The target was the LtfC/p132/Gp6 beta-sandwich domain-containing protein.

Target sequence, possibly a single domain: MASVQNLFDPTVQRALPLSKGGDLRFSVIDDRTDPPTPWPAGTVGIAEIENGEELLVFNGELIEGRLDFVLNNERTDAVPATTTKNKVRWTLRIAFASDPTTEIPVYEGPIYRGPYG

Starting nanobody, numbered sequentially along the chain: EVQLVESGGGLVQAGGSLRLSCAASGRTSSLSSMGWFRQAPGKERTFVARIFVGIGSTYYADSVKGRFTISRDNAKNTVYLQMNSLKPEDTAIYYCAARGRRNRDGTFNYWGQGTQVTVSS

Computed backbone of the complex, before any changes:
Amino acid sequence: MASVQNLFDPTVQRALPLSKGGDLRFSVIDDRTDPPTPWPAGTVGIAEIENGEELLVFNGELIEGRLDFVLNNERTDAVPATTTKNKVRWTLRIAFASDPTTEIPVYEGPIYRGPYG
Amino acid sequence: EVQLVESGGGLVQAGGSLRLSCAASGRTSSLSSMGWFRQAPGKERTFVARIFVGIGSTYYADSVKGRFTISRDNAKNTVYLQMNSLKPEDTAIYYCAARGRRNRDGTFNYWGQGTQVTVSS
């Protein structure tokens, strides 16, 4: 029996930590190999926060083989933490120029805020 | 539920141009990208172009690079395919397609009915 291996399956569950008044900055590196390899040219990284019908989209900038994200507080300060009543969520997906018909989910999860916002 | 409706197909001479339109309706805020595929008679459906919602990054099939341009209206849920320097081998049914943000298999899951493009020599 043959199977197709999905390199991002399962999607990594990860909370997105937001702080009122602060930008969130992070990088996504392709560490599926040892040693890690740079993301190919043309790679698109897409981070999204879904709050009901509202959608915030943030795109990764491909710098030196990494996807760098900046989630500005100006756009994120109004996003509440995820609770049992508040179903806000975030995702991160990657697409490659060499396989242009797919998007691969990498991370998904809740919004976390510390006790002061 | 998202519905996609293509328009703008027709008959054109080689070297000519056409512009296809695809109007999306329904829960369009759920879409992560839109694109175009084409199917010539007796052949498999093949990728033409894709635009990512938000930043507007684009991918193209090698066979259409430099001749076709995909674009999206900022205020509308409409995507366009500008087709220049058309060749007889571009003759096909052109399908608009879209991918929902929550589509876990990562593929296009909404499809239009198709519009015929015929390029005469």
């Amino acid at each position: 029996m043959a199977s197709v291996q999905n390199l991002f399956d399962p999607t990594v569950q990860r909370a997105l930590p937001l702080s009122k008044g602060g930008d969130l900055r992070f990088s996504v590196i392709d560490d599926r190999t040892d040693p890690p390899t740079p993301w190919p040219a043309g790679t698109v990284g897409i981070a999204e926060i879904e709050n009901g019908e509202e959608l915030l989209v943030f795109n990764g900038e491909l710098i030196e083989g990494r996807l760098d994200f900046v989630l500005n507080n100006e756009r994120t300060d109004a996003v509440p933490a995820t609770t049992t009543k508040n179903k806000v969520r975030w995702t991160l997906r990657i697409a490659f120029a060499s396989d242009p018909t797919t998007e691969i989910p990498v991370y998904e999860g809740p919004i976390y805020r510390g006790p002061y916002g | 539920e998202v519905q996609l409706v293509e328009s703008g197909g027709g008959l054109v001479q080689a070297g000519g141009s056409l512009r296809l339109s695809c109007a999306a309706s329904g829960r369009t805020s759920s879409l992560s990208s839109m694109g175009w595929f084409r199917q010539a008679p007796g052949k498999e459906r093949t990728f033409v172009a894709r635009i990512f919602v938000g930043i507007g990054s684009t991918y193209y099939a090698d066979s259409v690079k430099g001749r076709f341009t995909i674009s999206r209206d900022n205020a509308k849920n409409t995507v366009y395919l500008q087709m220049n320097s058309l060749k007889p081998e571009d003759t096909a049914i052109y399908y608009c397609a879209a991918r929902g943000r929550r589509n876990r298999d990562g593929t296009f899951n909404y499809w239009g009915q198709g519009t015929q493009v015929t390029v005469s020599s």

All structures and binding outcomes here are computational predictions, not measurements.

## Step 1: R101K and F108W

R101K with F108W was predicted to be severely damaging relative to the starting design, which served as the template. In CDR3, R101 had formed a salt bridge with target E48 and lain against target L55, while F108 rested on target T101. Lysine keeps the charge but has a shorter reach, and tryptophan needs more room than phenylalanine. The variant could not be placed reliably, and either edit may have been responsible.

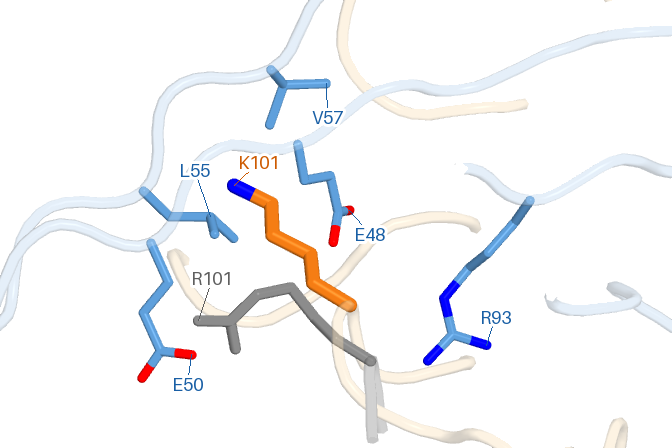
R101K near target E48, E50 and L55, with the old side chain gray, the new one orange and target residues blue. The close-ups each come from a single predicted structure, whose polar contacts are dashed; the description keeps to bonds found in a majority of the models.

## Step 2: R50Y and T107L

With R50Y and T107L, the modelled interaction got much weaker, and no credible complex emerged. R50 in CDR2 had hydrogen-bonded to the target backbone at P100 and T102 and paired with target E103. Tyrosine can hardly do both jobs. Since T107 in CDR3 only grazed target T101 and T102, losing the arginine was the likelier cause.

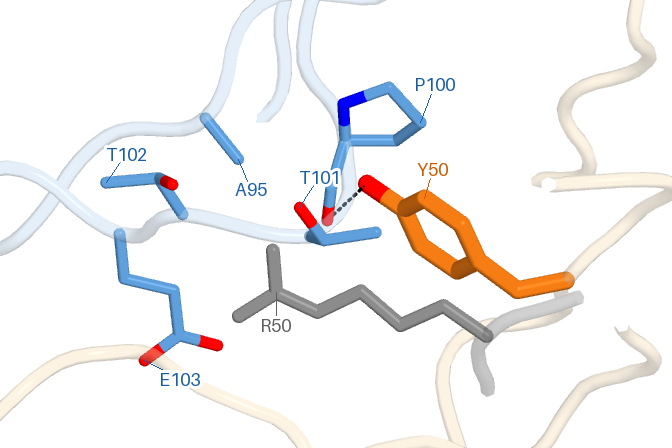
R50Y beside target P100, T101, T102 and E103.

## Step 3: F52L

F52L alone was computed to be highly unfavorable. The CDR2 ring had covered target V44, I46 and A95 and reached E103. Leucine is also hydrophobic, yet the variant had no well-defined binding mode, suggesting that this patch needs the breadth of a flat ring.

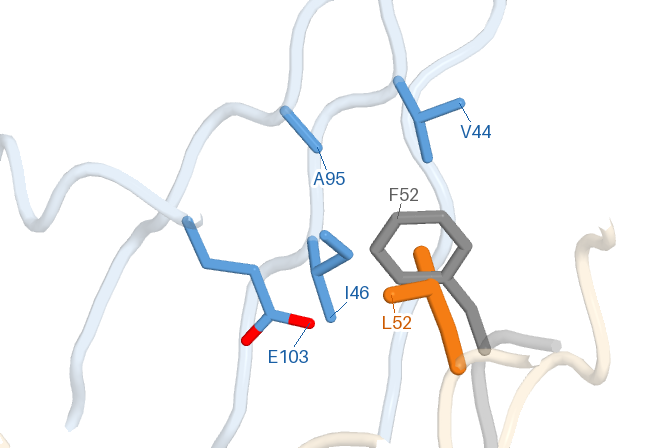
F52L with target V44, I46, A95 and E103.

## Step 4: S29G and I55L

The pair S29G and I55L was predicted to be very damaging. S29 in CDR1 had only brushed target L55, and I55 in CDR2 had leaned on target N59. Glycine loosens a loop and leucine moves a branch point, but these modest contacts did not explain why the binder's placement became uncertain.

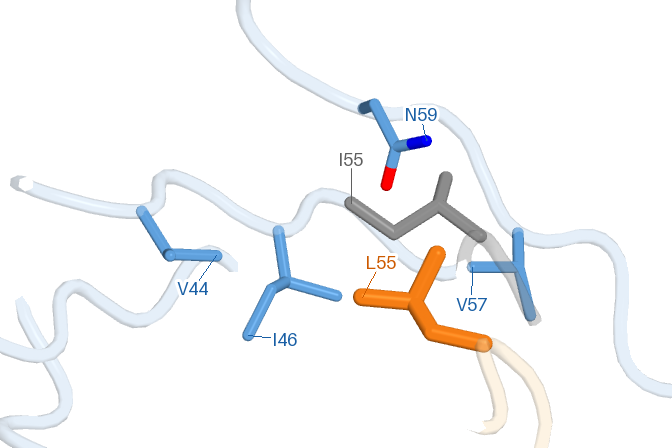
I55L near target I46, V57 and N59.

## Step 5: F52Y

F52Y made the modelled interaction weaker. The tyrosine kept target I46 and E103 and hydrogen-bonded to the latter, but left V44 and A95 as the binder shifted. Binder R99 gained a salt bridge to target E48, and binder R104 a backbone hydrogen bond to target R93. Meanwhile, the binder lost R50's bond to target T102, R99's packing against target E103 and R101's salt bridge to target E48. Accommodating the hydroxyl seems to have drawn the ring off part of its nonpolar seat.

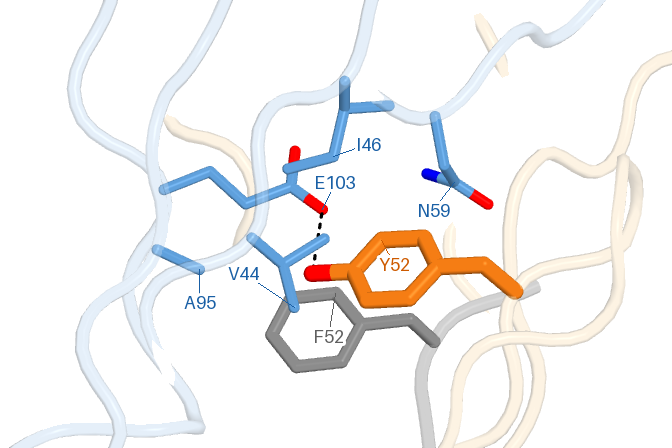
F52Y among target V44, I46, A95 and E103.

## Step 6: S33R and F52L

Combining S33R with F52L was computed to be strongly unfavorable, leaving the complex unresolved. S33 in CDR1 had sat at the fringe of target E103, which an arginine might in principle engage. It did not make up for losing the ring over target V44, I46 and A95, and the effect of F52L alone obscured its own contribution.

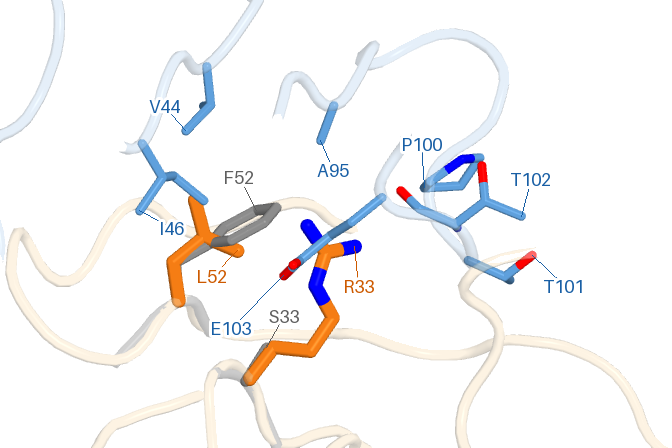
F52L and S33R laid onto the template's pose, near target V44, I46, A95 and E103.

## Step 7: S32D and F52R

S32D together with F52R was predicted to be severely damaging. S32 in CDR1 had hydrogen-bonded to target E103, which aspartate would tend to repel, and arginine replaced F52 with a charge over a largely nonpolar patch. Either mismatch could account for the absence of a reliable pose.

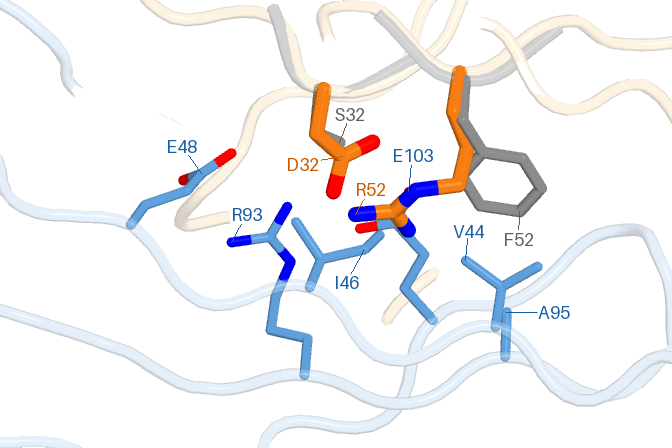
F52R and S32D superposed on the template's pose, with target V44, I46, A95 and E103.

## Step 8: F108I

The modelled interaction became far weaker with F108I alone. F108 had packed against just target T101, yet with isoleucine the binder found no convincing position. That target residue also met framework F37 and F47, so the ring may complete an aromatic cradle or support CDR3 in a way that a smaller, branched side chain cannot.

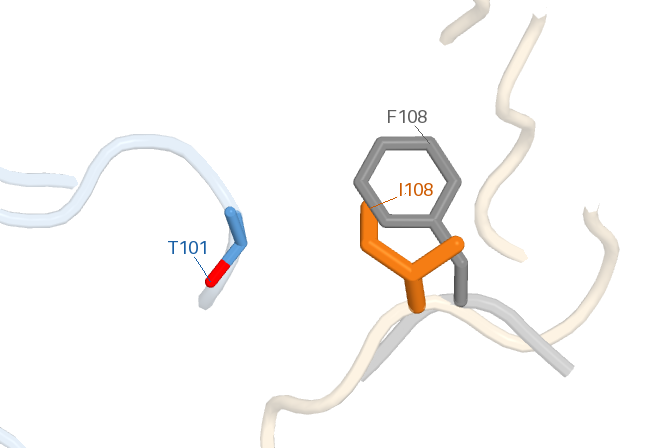
F108I next to target T101.

## Step 9: R50L and Y59Q

R50L plus Y59Q was computed to be very unfavorable, with no dependable pose. Leucine could supply neither R50's backbone hydrogen bonds nor its salt bridge to target E103. Y59 in CDR2 had bonded to the target backbone at G42, A95 and A97 while packing against V44, A95, F96, A97 and P100. Glutamine can form hydrogen bonds but lacks that broad surface. Probably both losses mattered.

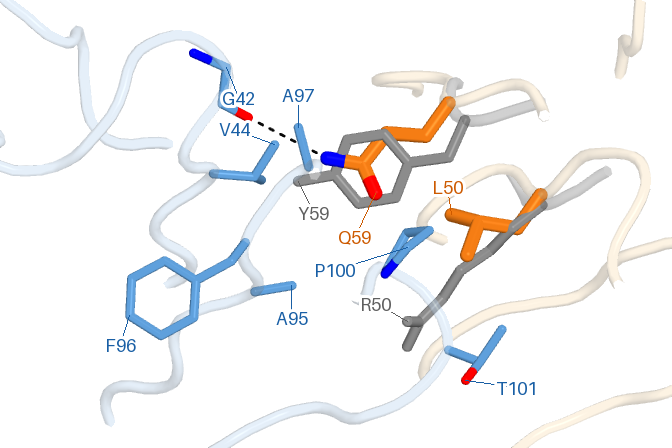
Y59Q and R50L with target G42, V44, A95, F96, A97 and P100.

## Step 10: G54K and S57P

G54K and S57P together were predicted to be advantageous, and the variant became the template. In CDR2, G54 had made no lasting contact and S57 had only skimmed target V44. Now K54 lay against target V57, P57 sat on target V44, and binder I55 also reached target V57. The lysine's aliphatic stem and the proline ring plausibly extended nonpolar coverage of the target's strands, and proline may have steadied the loop. Their separate contributions remained unknown.

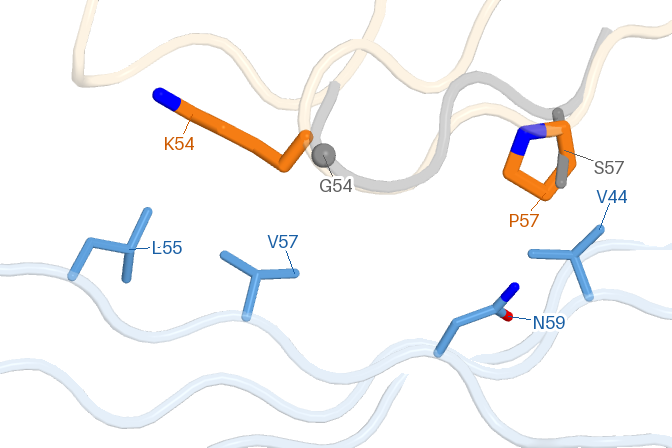
S57P and G54K facing target V44, L55, V57 and N59.

## Step 11: R99K and T107Q

R99K with T107Q was predicted to be tolerated, with no clear gain, so the template stayed. R99 in CDR3 had formed a salt bridge with target E103 while lying close to the like-charged target R93. K99 lost both relationships but still packed against E103, and Q107 merely grazed target T102. Binder R50 and F52 stopped packing on target E103, and binder G106 lost its backbone bond to it. Relief from repulsion may have offset these losses.

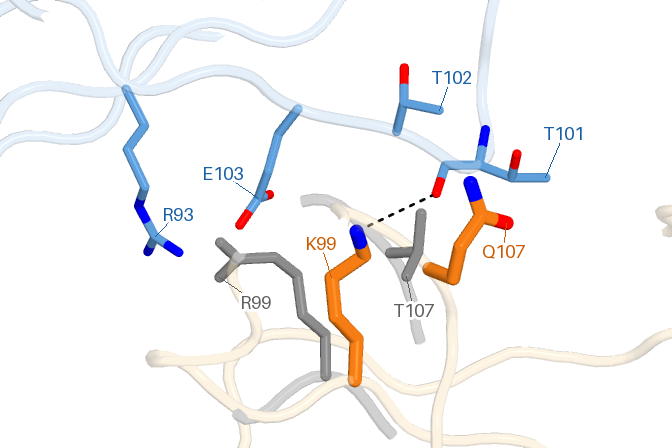
R99K and T107Q near target R93, T101, T102 and E103.

## Step 12: I55M and R102H

I55M and R102H left the modelled interaction much weaker and the binder's position in doubt. In the new template, I55 had contacted target I46, V57 and N59, while R102 in CDR3 paired with target E50. Methionine is more flexible than isoleucine, and a mostly neutral histidine is a poor partner for glutamate, so either edit could have cost a useful contact.

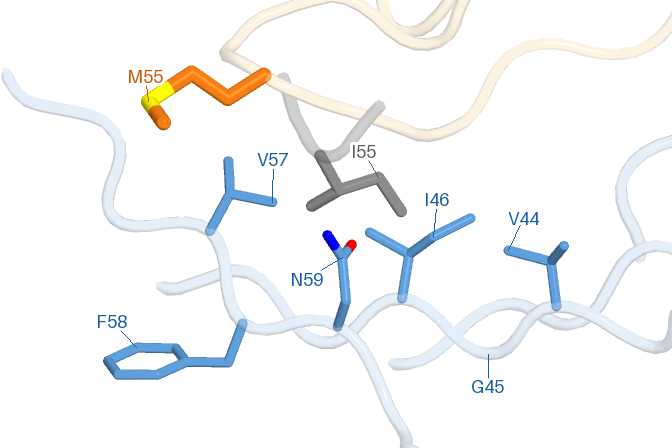
I55M alongside target I46, V57 and N59.

## Step 13: Y59L and R104K

Y59L with R104K was computed to be unfavorable. L59 still touched target V44, A97 and P100, but lost the tyrosine's backbone hydrogen bonds and its packing against target A95 and F96. In CDR3, K104 did not maintain the arginine's salt bridge to target E108. Binder P57 picked up target N59, apparently too little to compensate for the combined losses.

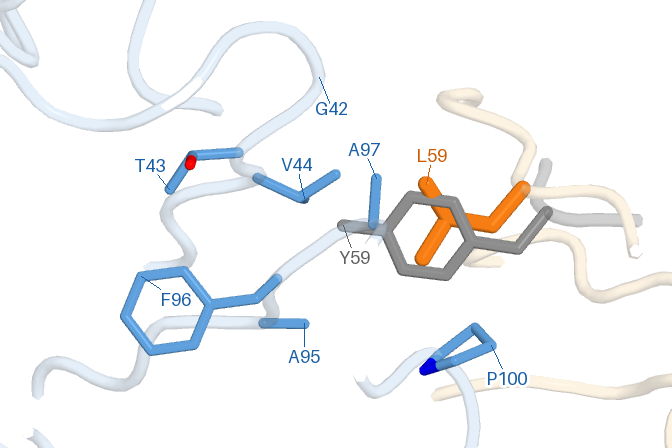
Y59L with target G42, V44, A95, F96, A97 and P100.

## Step 14: P57T and R101Y

P57T and R101Y were predicted to be tolerated but brought no clear benefit, and neither was kept. T57 held the contact with target V44. R101's salt bridges to target E48 and E50 gave way to tyrosine packing on target I46, L55 and V57, plus a backbone hydrogen bond to target R93. Binder R102 gained a bond to the backbone of target E53, while K54 and I55 left target V57 and F52 left target E103. New packing appears to have roughly balanced what was lost.

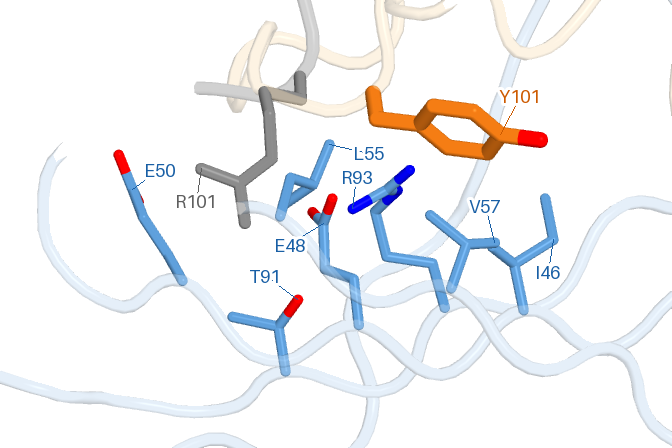
R101Y among target I46, E48, E50, L55, V57 and R93.

## Step 15: F52Y and R99Y

Pairing F52Y with R99Y was predicted to be highly damaging, and no trustworthy complex resulted. F52Y had already disturbed the packing on target V44 and A95 in step 5. R99Y removed a charge near target R93, but also gave up the salt bridge to target E103 and introduced a rigid ring. Crowding around E103 may have compounded the earlier problem.

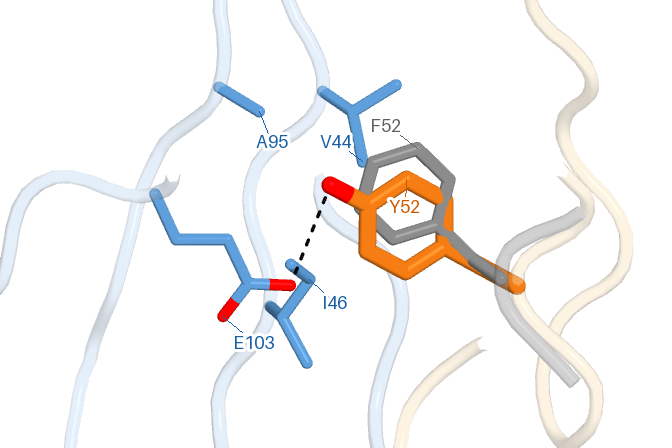
F52Y shown with target V44, I46, A95 and E103.

## Step 16: I55Y and Y59L

The modelled interaction got far weaker with I55Y and Y59L. Leucine again removed Y59's means of bonding to the target backbone, and a bulky ring replaced I55 against target I46, V57 and N59. The Y59L variant in step 13 had retained a defined pose and this one did not, hinting that I55Y added a cost.

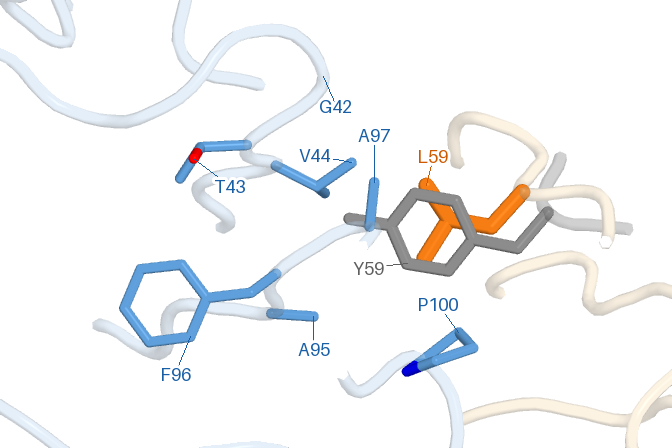
Y59L beside target G42, V44, A95, A97 and P100.

## Step 17: S33D and F108W

S33D combined with F108W was computed to be strongly unfavorable, without a settled binding mode. Aspartate put a negative charge where S33 had brushed target E103, and tryptophan enlarged the ring resting on target T101. Both F108W variants fared badly, consistent with a tight space, although that edit was never tested alone.

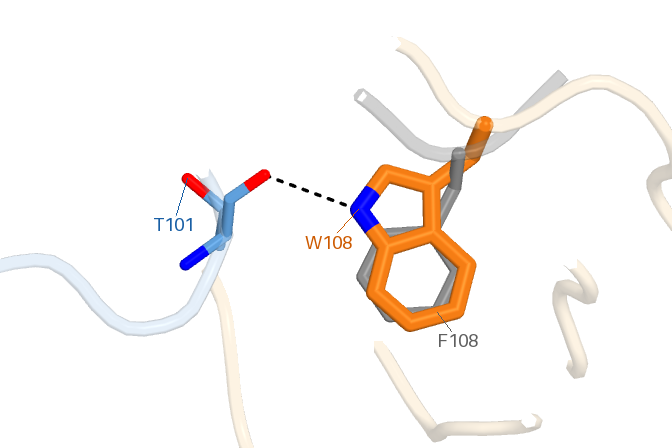
F108W by target T101.

## Step 18: R99L

R99L alone was predicted to be advantageous and was carried forward. Leucine kept the packing on target E103, giving up the salt bridge but removing the positive charge near target R93. Binder S32 gained hydrogen bonds to target R93 and E103, while R50 and F52 ceased packing on E103, though R50 kept its salt bridge. A compact, neutral side chain probably suits a spot where a cation meets repulsion as well as attraction.

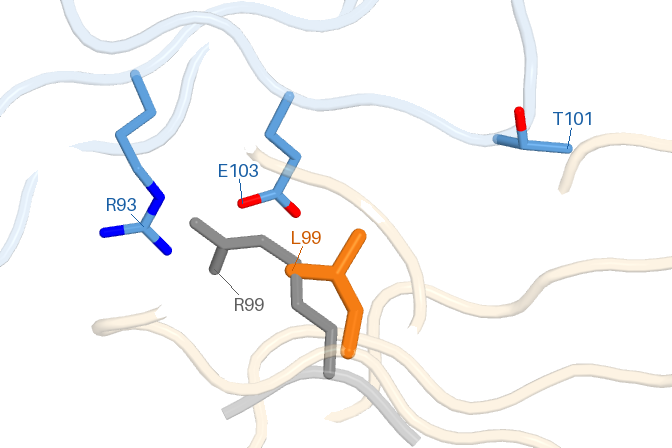
R99L near target R93, T101 and E103.

## The resulting design

The best design carried G54K, S57P and R99L. Its modelled interaction was much stronger than that of the starting nanobody, and its interface was predicted with confidence.

Final sequence: EVQLVESGGGLVQAGGSLRLSCAASGRTSSLSSMGWFRQAPGKERTFVARIFVKIGPTYYADSVKGRFTISRDNAKNTVYLQMNSLKPEDTAIYYCAALGRRNRDGTFNYWGQGTQVTVSS

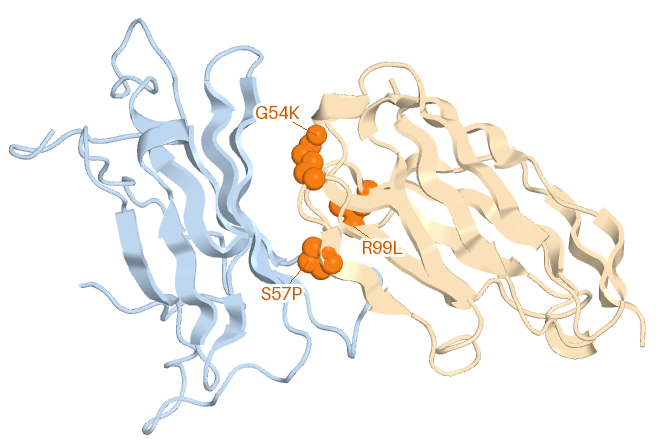
The whole final complex, with the target pale blue, the binder pale orange and side chains that differ from the start as orange spheres.

## What this target wants

The predictions favor a binder that covers the target's nonpolar strand surface and grips its P100–E103 loop. Phenylalanine at binder position 52 suited target V44, I46 and A95, and phenylalanine at 108 joined F37 and F47 around target T101. Single edits at both positions were predicted to be damaging. Y59 and R50 supplied hydrogen bonds to the target backbone, and every variant replacing either fared worse, though always alongside another edit. Binder S32, R50 and the G106 backbone gave target E103 its polar partners.

Around this core, the predictions favor added packing from CDR2, with K54 and P57 flanking I55, and a compact neutral residue at 99, near target R93. Binder R101 and R102 complemented target E48 and E50, although a variant with Y101 and T57 did about as well. They argue against shrinking or adding polarity to F52, reshaping F108 and removing the backbone bonding of R50 or Y59. More tentatively, they also disfavor replacing I55 or placing acidic side chains next to target E103.